Student: The starting design is an 86-residue helical minibinder against an archaeal PPM-type phosphatase domain-containing protein. How does it sit?

Target: MRPAGSKAKATWPPAKAAARYTPKSNTPSSQTSNTLVLSRWEQRSIRSLLAPRIVSYGASIKGEEHKENEDTILVEDKLGLYAVADGVTMPYGGGPASRLAISSLRSLFKGDLAETIPQVNRTVLEEKKKSPGIGSSTLTAAQVTDGSVRIAHAGDSSAFLIRENAMILKTASQNREGFLTNTIGEYFEGATLYNKEMKSGDYLILATDGVTAVLNDDEIADIVTRQKEPKKIVEYSLREIGRRPRQYRDDRSMVVVGI

Binder: NPAYERLDKRLRKFRKALDRAIDQGGDALAALRKPLKDLRKDLDAFFAEVDEADIDDMWERRALNERFNRLIQEYFKAKDALEAAQ

Here is the predicted structure of the unmutated complex.
């Protein structure tokens, strides 16, 4: 019997080379009367201009033999929040589970993925008590902040960080001999946490195994280098998968974030 | 499910035998490789039965799949424990 969800709070590993990004507040001034104090909206605008520019794109394509796409993605630039979820087909309910995992992630996120992902798992478990039609899902989620990316990972979907044509981070698959060993909604062992410095020119990639089973690491890095724009990277990658000789094609999803 | 109960019992017995073999070492640990292979073979057969089951009740189908998933995870824990002891 697996331990019912981890009760211990997960903690972020230190980012290599930079121990911690602490945004230096450019001061919401405490001076509010006759001082030129920027409004709350103006202060957010100024912070946006000083933060890394984020360009992102995501897409998801249903597998040919599936009745519905059981993958779900999240692209939320305003929160720096990105995710892919691959619904587990067997026995059923992967689609509902992946959609619930993503919607729960978006609604529960208050700025810390390590605290949020266990809450997502609890939400899916509570809905499973009410409906036999809700199964389980992988979840690979990333939070991009000024100077870093933090990843919370459960399952066999993937996150990569690419810098200067090199893959400098890749999440470890939690699939053993064809069986998932850590999923949202069943056998959750806590999210595996990654933390990495992210610099201008870096690409974060989130992908379900419908992508990574077809395109290897070198091919993904090559596409990133040649296309550069997140939309072009995603569209070219998904088109290339569709062009290859016909074999079983799974649901396939990809999110690319450039800074 | 009788297949589930038999396999669960065999896995628990295997884990107890492993605890004893860890204390004994060498040949006792090596003797557990075949029983572990036999367990995996029978788990694969049970998975094929679960995959082919014609069960109309969605609650019952989910429960059957969850029972198999529990067994395969316990098998992996037992396999890891044997490999770590060697």
């Amino acid at each position: 019997m697996r331990p019912a969800g981890s009760k211990a709070k997960a903690t972020w590993p230190p980012a290599k080379a930079a121990a911690r990004y602490t945004p230096k507040s450019n001061t919401p001034s405490s001076q509010t009367s006759n001082t030129l104090v920027l409004s709350r909206w103006e202060q957010r605008s100024i912070r946006s201009l000083l933060a890394p520019r984020i360009v992102s794109y995501g897409a998801s394509i249903k597998g040919e033999e599936h009745k519905e796409n059981e993958d779900t993605i999240l692209v939320e630039d305003k929160l720096g929040l990105y995710a892919v979820a691959d619904g587990v087909t067997m026995p059923y309910g992967g689609g509902p589970a992946s959609r619930l995992a993503i919607s729960s992630l978006r609604s529960l996120f208050k700025g810390d993925l390590a605290e949020t992902i266990p809450q997502v798992n609890r939400t899916v478990l509570e809905e499973k008590k009410k409906s036999p039609g809700i199964g389980s899902s992988t979840l690979t989620a990333a939070q991009v902040t000024d100077g870093s990316v933090r990843i919370a990972h459960a399952g066999d979907s993937s996150a990569f960080l690419i810098r200067e044509n090199a893959m400098i981070l890749k999440t470890a698959s939690q699939n053993r001999e064809g069986f998932l060993t850590n999923t949202i909604g069943e056998y959750f062992e806590g999210a595996t946490l990654y933390n990495k410095e992210m610099k201008s020119g870096d690409y974060l990639i989130l992908a379900t195994d419908g992508v990574t089973a077809v395109l290897n690491d070198d091919e993904i890095a090559d596409i990133v280098t040649r296309q550069k724009e997140p939309k072009k990277i995603v569209e070219y990658s998904l088109r290339e998968i569709g062009r290859r000789p016909r074999q079983y094609r799974d649901d396939r999803s990809m999110v690319v974030v450039g800074i | 499910n009788p297949a589930y109960e038999r396999l669960d019992k065999r896995l628990r017995k295997f884990r107890k035998a492993l605890d004893r073999a860890i204390d004994q070492g060498g040949d006792a640990l090596a003797a557990l490789r075949k029983p572990l292979k036999d367990l995996r073979k029978d788990l694969d057969a049970f998975f094929a039965e679960v995959d082919e089951a014609d069960i109309d009740d969605m609650w019952e189908r989910r429960a059957l799949n969850e029972r198999f998933n529990r067994l395969i995870q316990e098998y992996f824990k037992a396999k890891d424990a044997l490999e770590a002891a060697q």

Tutor: Mostly through its third helix, which lies across target loops around P91, P132 and F179. All structures and outcomes here are computed, with no experimental confirmation.

Student: Binder F47 and F68 both rest on target F179. I'm tempted to drop the F47H, F68V candidate. Would I miss a better predicted binder?

Tutor: No, predicted binding declines. H47 still meets F179, but V68 loses contact, probably leaving that ring less covered.

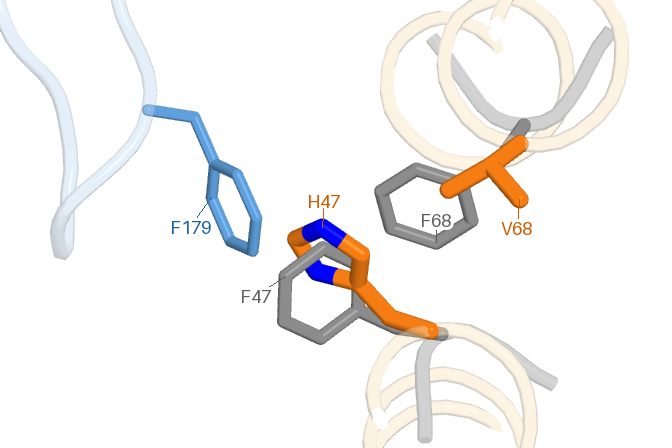
F47H and F68V near target F179, with old side chains gray, new ones orange and target residues blue. Only one of the repeated predictions is pictured each time, with dashes for its possible hydrogen bonds; the text counts only contacts that most of the models share.

Student: Binder F76 lies against target R176, E177 and F179, while K77 grazes M1. What is the net effect of F76L, K77Q?

Tutor: A large predicted loss, with no reliable pose. Leucine may not replace the broad aromatic face, though neither mutation is isolated.

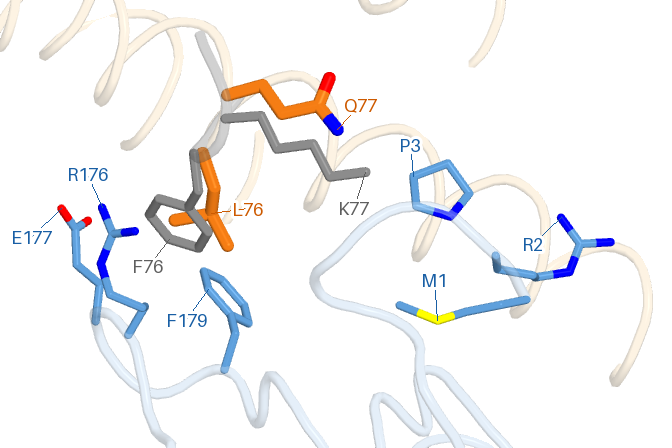
F76L and K77Q with target M1, R176, E177 and F179.

Student: Binder M58 contacts target Y92 and P132, and N65 contacts P91. Is M58E, N65K expected to improve, impair or maintain binding?

Tutor: It is predicted to impair it severely, and the placement becomes uncertain. Charges may be unwelcome against these largely nonpolar rings.

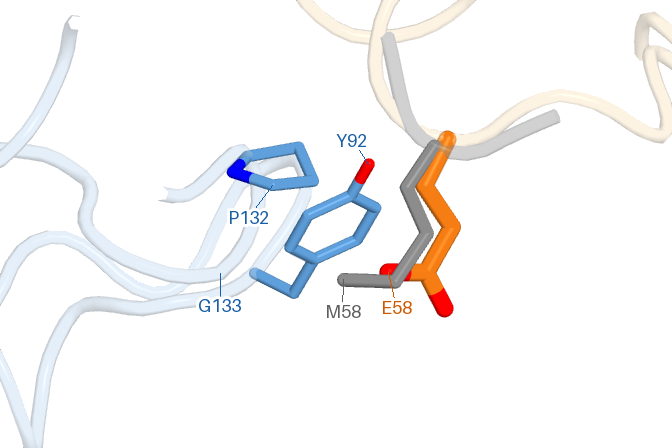
M58E, laid onto the earlier pose, with target Y92, P132 and G133.

Student: Binder R62 hydrogen-bonds to the target backbone at K128 and S131, as Q73 does at L180. Can I drop R62H, Q73H?

Tutor: Yes, predicted binding falls sharply, with no trustworthy pose. Histidine may lack the reach for those bonds.

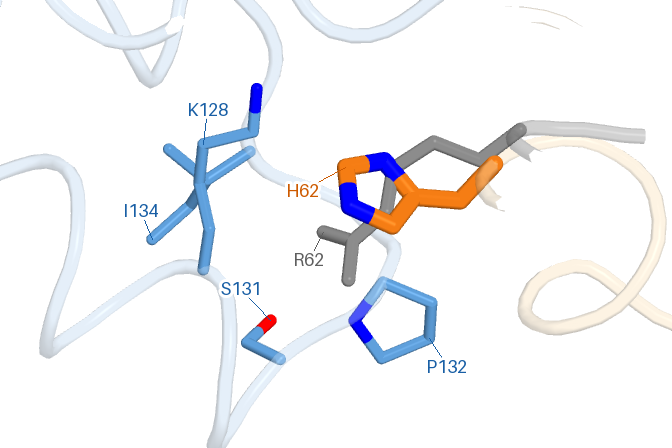
R62H with target K128, S131 and P132.

Student: Binder R70 has a backbone hydrogen bond with target Y187, and E74 has no steady partner. What does R70Q, E74Y do overall?

Tutor: The prediction hardly moves. Q70 only brushes Y187 and Y74 finds no partner, suggesting that bond matters little.

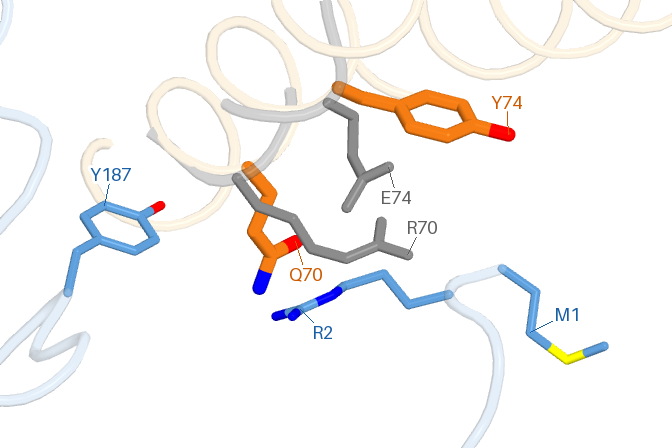
R70Q and E74Y with target M1, R2 and Y187.

Student: Binder N69 hydrogen-bonds to target E186 and leans on Y187. Your estimate for N69S with R62H, again replacing that backbone-binding arginine?

Tutor: Much weaker predicted binding, without a dependable pose. R62H is the common suspect, but it never appears alone, and serine may also be too short.

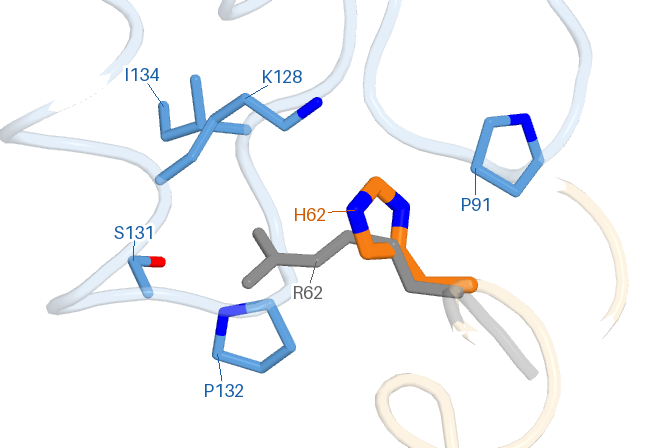
R62H with target P91, K128, S131 and P132.

Student: Binder E66 forms a salt bridge with target K128 but sits near the like-charged E186. Would dropping E66D, with F68L beside target F179, cost me a better predicted binder?

Tutor: No, predicted binding is about the same. The bridge goes and L68 leaves F179, while binder F47 and V50 gain target M90, perhaps compensating.

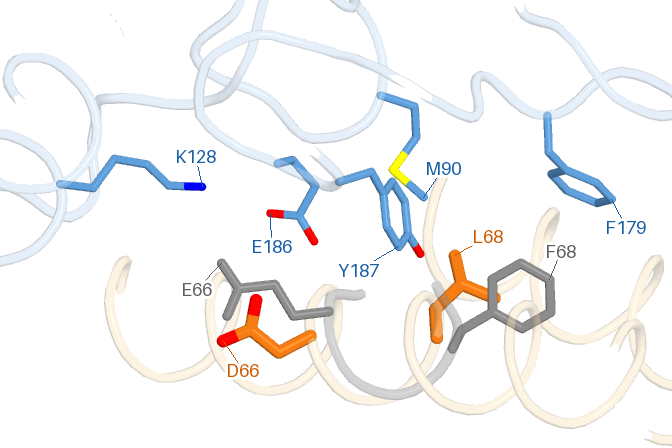
E66D and F68L with target M90, K128, F179 and E186.

Student: Binder R40 forms a salt bridge with target E177. What is the net effect of R40L, plus R70Y beside target Y187?

Tutor: A predicted loss. L40 touches E177 without pairing charges, and Y70 skims Y187. Binder R62 and E66 also lose polar contacts, so the cause is unclear.

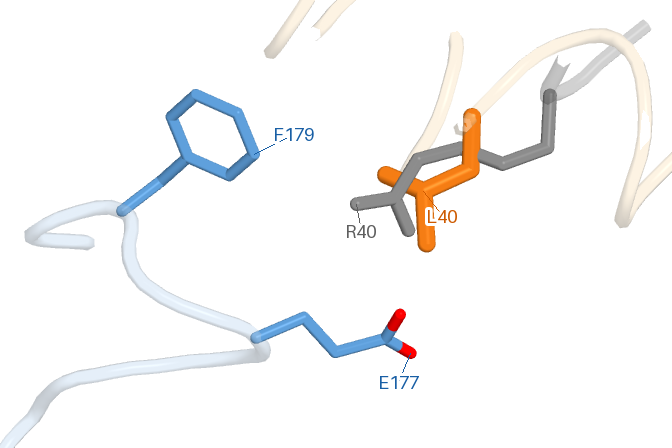
R40L with target E177 and F179.

Student: And your estimate for E5R, R40K? Binder E5 has no steady contact, and R40 has that bridge.

Tutor: Modelled binding is impaired. R5 stays unengaged, and K40 lies against target E177 and F179 without bridging. Positive charge alone apparently cannot preserve the arrangement.

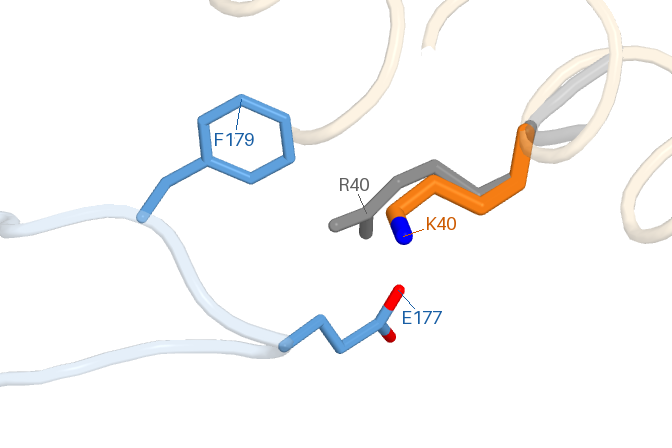
R40K with target E177 and F179, the old binder laid onto the new pose.

Student: Binder D51 grazes target M90, and F68 rests on F179. Should I drop D51S, F68Y?

Tutor: Yes, predicted binding declines and the pose is uncertain. Tyrosine's hydroxyl might suit that nonpolar spot poorly, but D51S could contribute.

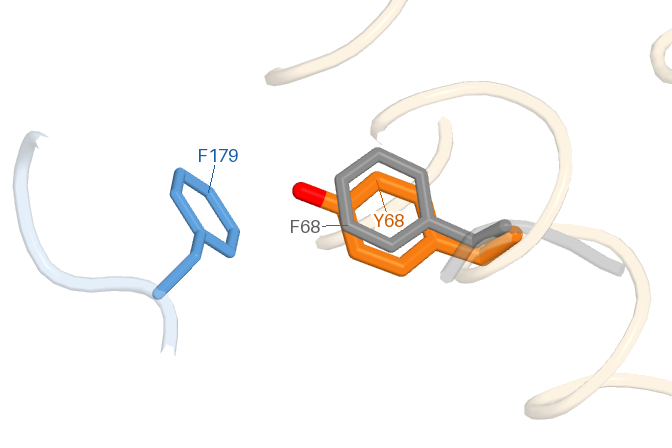
F68Y with target F179.

Student: Binder R61 lies against target Y92, and R40 pairs with E177. What is the net effect of R40M, R61V?

Tutor: A predicted gain, making this the current lead. M40 meets target F179, and V61 covers both P91 and Y92, plausibly a better nonpolar match. Binder R33 takes over the E177 bridge, so R40 itself seems dispensable.

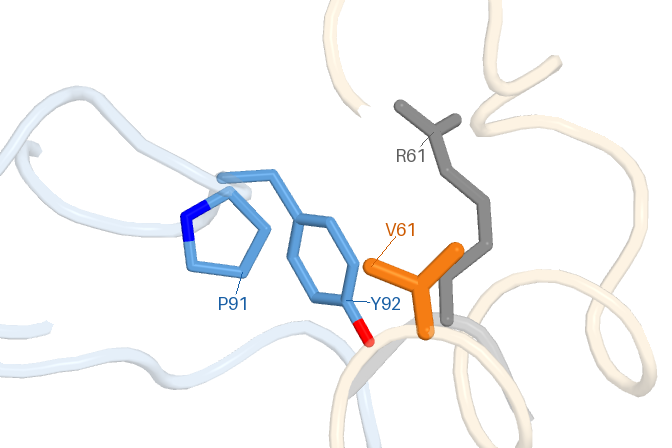
R61V with target P91 and Y92.

Student: In the current lead, binder W59 contacts target S131 and P132, and V50 has no steady partner. How would you call V50I, W59F?

Tutor: Predicted binding improves, and both mutations carry forward. F59 keeps those contacts, and I50 stays unengaged. On the binder's first helix, A3 gains target Y92 and R6 gains T89 and M90, while second-helix contacts recede. The gain may come from that shift.

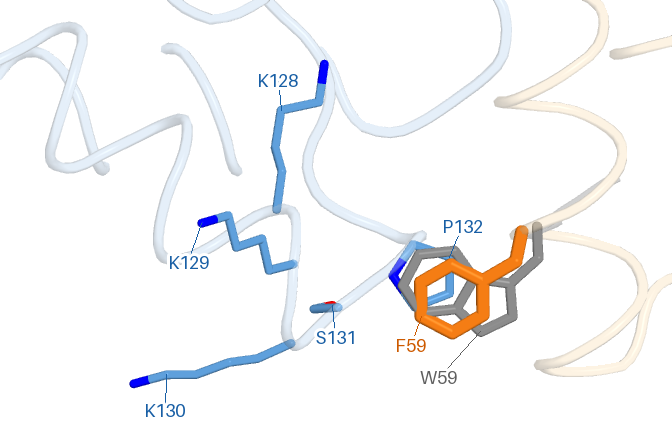
W59F with target K129, S131 and P132.

Student: Binder R6 also hydrogen-bonds to the target backbone at T89 and P91, and I55 touches P132. Would I miss a better predicted binder by dropping R6K, I55V?

Tutor: No, predicted binding is similar. K6 loses those bonds but keeps target M90, and V55 keeps P132. Perhaps packing matters more here.

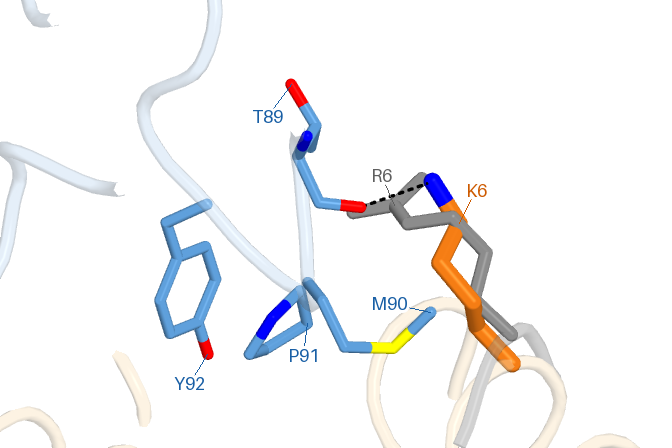
R6K with target T89, M90 and P91.

Student: Binder A17 brushes target E177, and E66 still sits near E186. What is the net effect of A17V, E66Q?

Tutor: A predicted gain, so this becomes the current lead. V17 grazes target E177 and F179, and binder N65 gains M90. Neutral Q66 plausibly relieves repulsion from E186, which aspartate retained, though neither mutation is isolated.

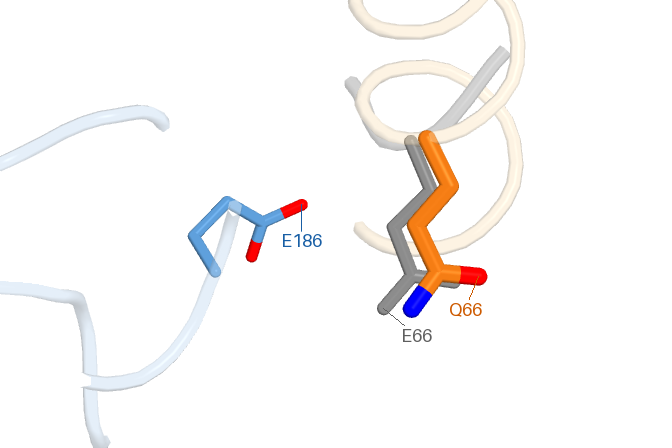
E66Q with target E186.

Student: Binder F59 now rests on target K129 and P132, and D80 forms a salt bridge with R176. Your estimate for F59T, D80S?

Tutor: A severe impairment is predicted. T59 hardly reaches P132, and S80 keeps only a hydrogen bond to R176. Lost aromatic bulk and lost charge pairing could both contribute.

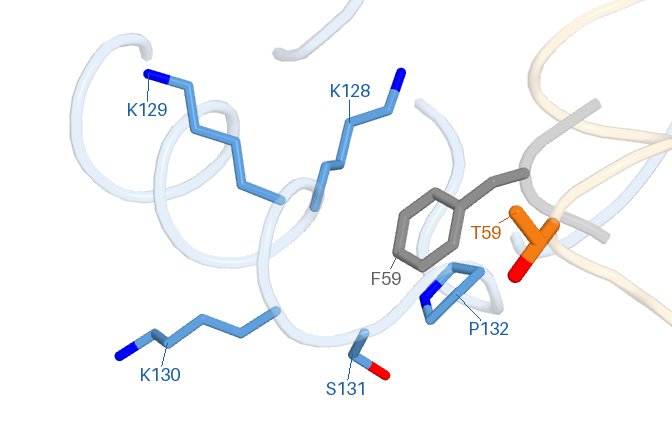
F59T with target K129, S131 and P132.

Student: Which design comes out best?

Tutor: The one carrying A17V, R40M, V50I, W59F, R61V and E66Q. It is predicted to bind far better than the start, with a confidently modelled interface.

Final binder: NPAYERLDKRLRKFRKVLDRAIDQGGDALAALRKPLKDLMKDLDAFFAEIDEADIDDMFEVRALNQRFNRLIQEYFKAKDALEAAQ

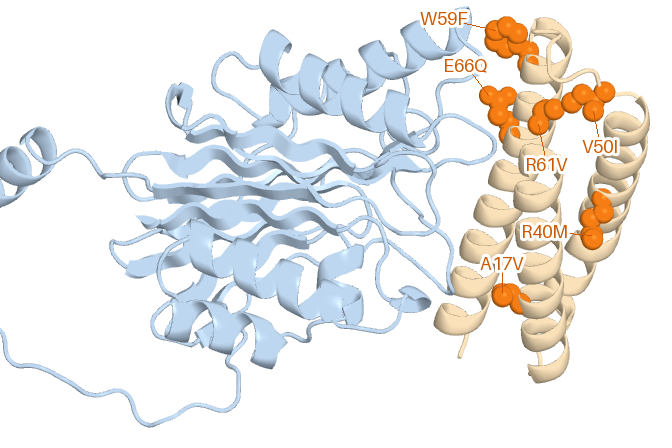
The final complex, with the target pale blue, the binder pale orange and changed side chains as orange spheres.

Student: So what does this target want?

Tutor: The predictions favor nonpolar cover for target M90, P91, Y92 and P132, from binder L7, I55, M58, V61 and an aromatic at 59. Target F179 is covered by binder R10, K13, F14 and I72, with aromatic F76 nearby against R176 and E177.

Around that packing, they favor binder R62 reaching the target backbone at K128 and S131, N65 bonding to M90's backbone, N69 bonding to E186, and neutral Q66 nearby. Binder K79 and D80 pair with target E177 and R176.

Since the mutations come in pairs, the cautions are inferences: avoid charges at binder 58 and 65, histidine at 62, and trading the aromatics at 59 and 76 for smaller, nonaromatic side chains.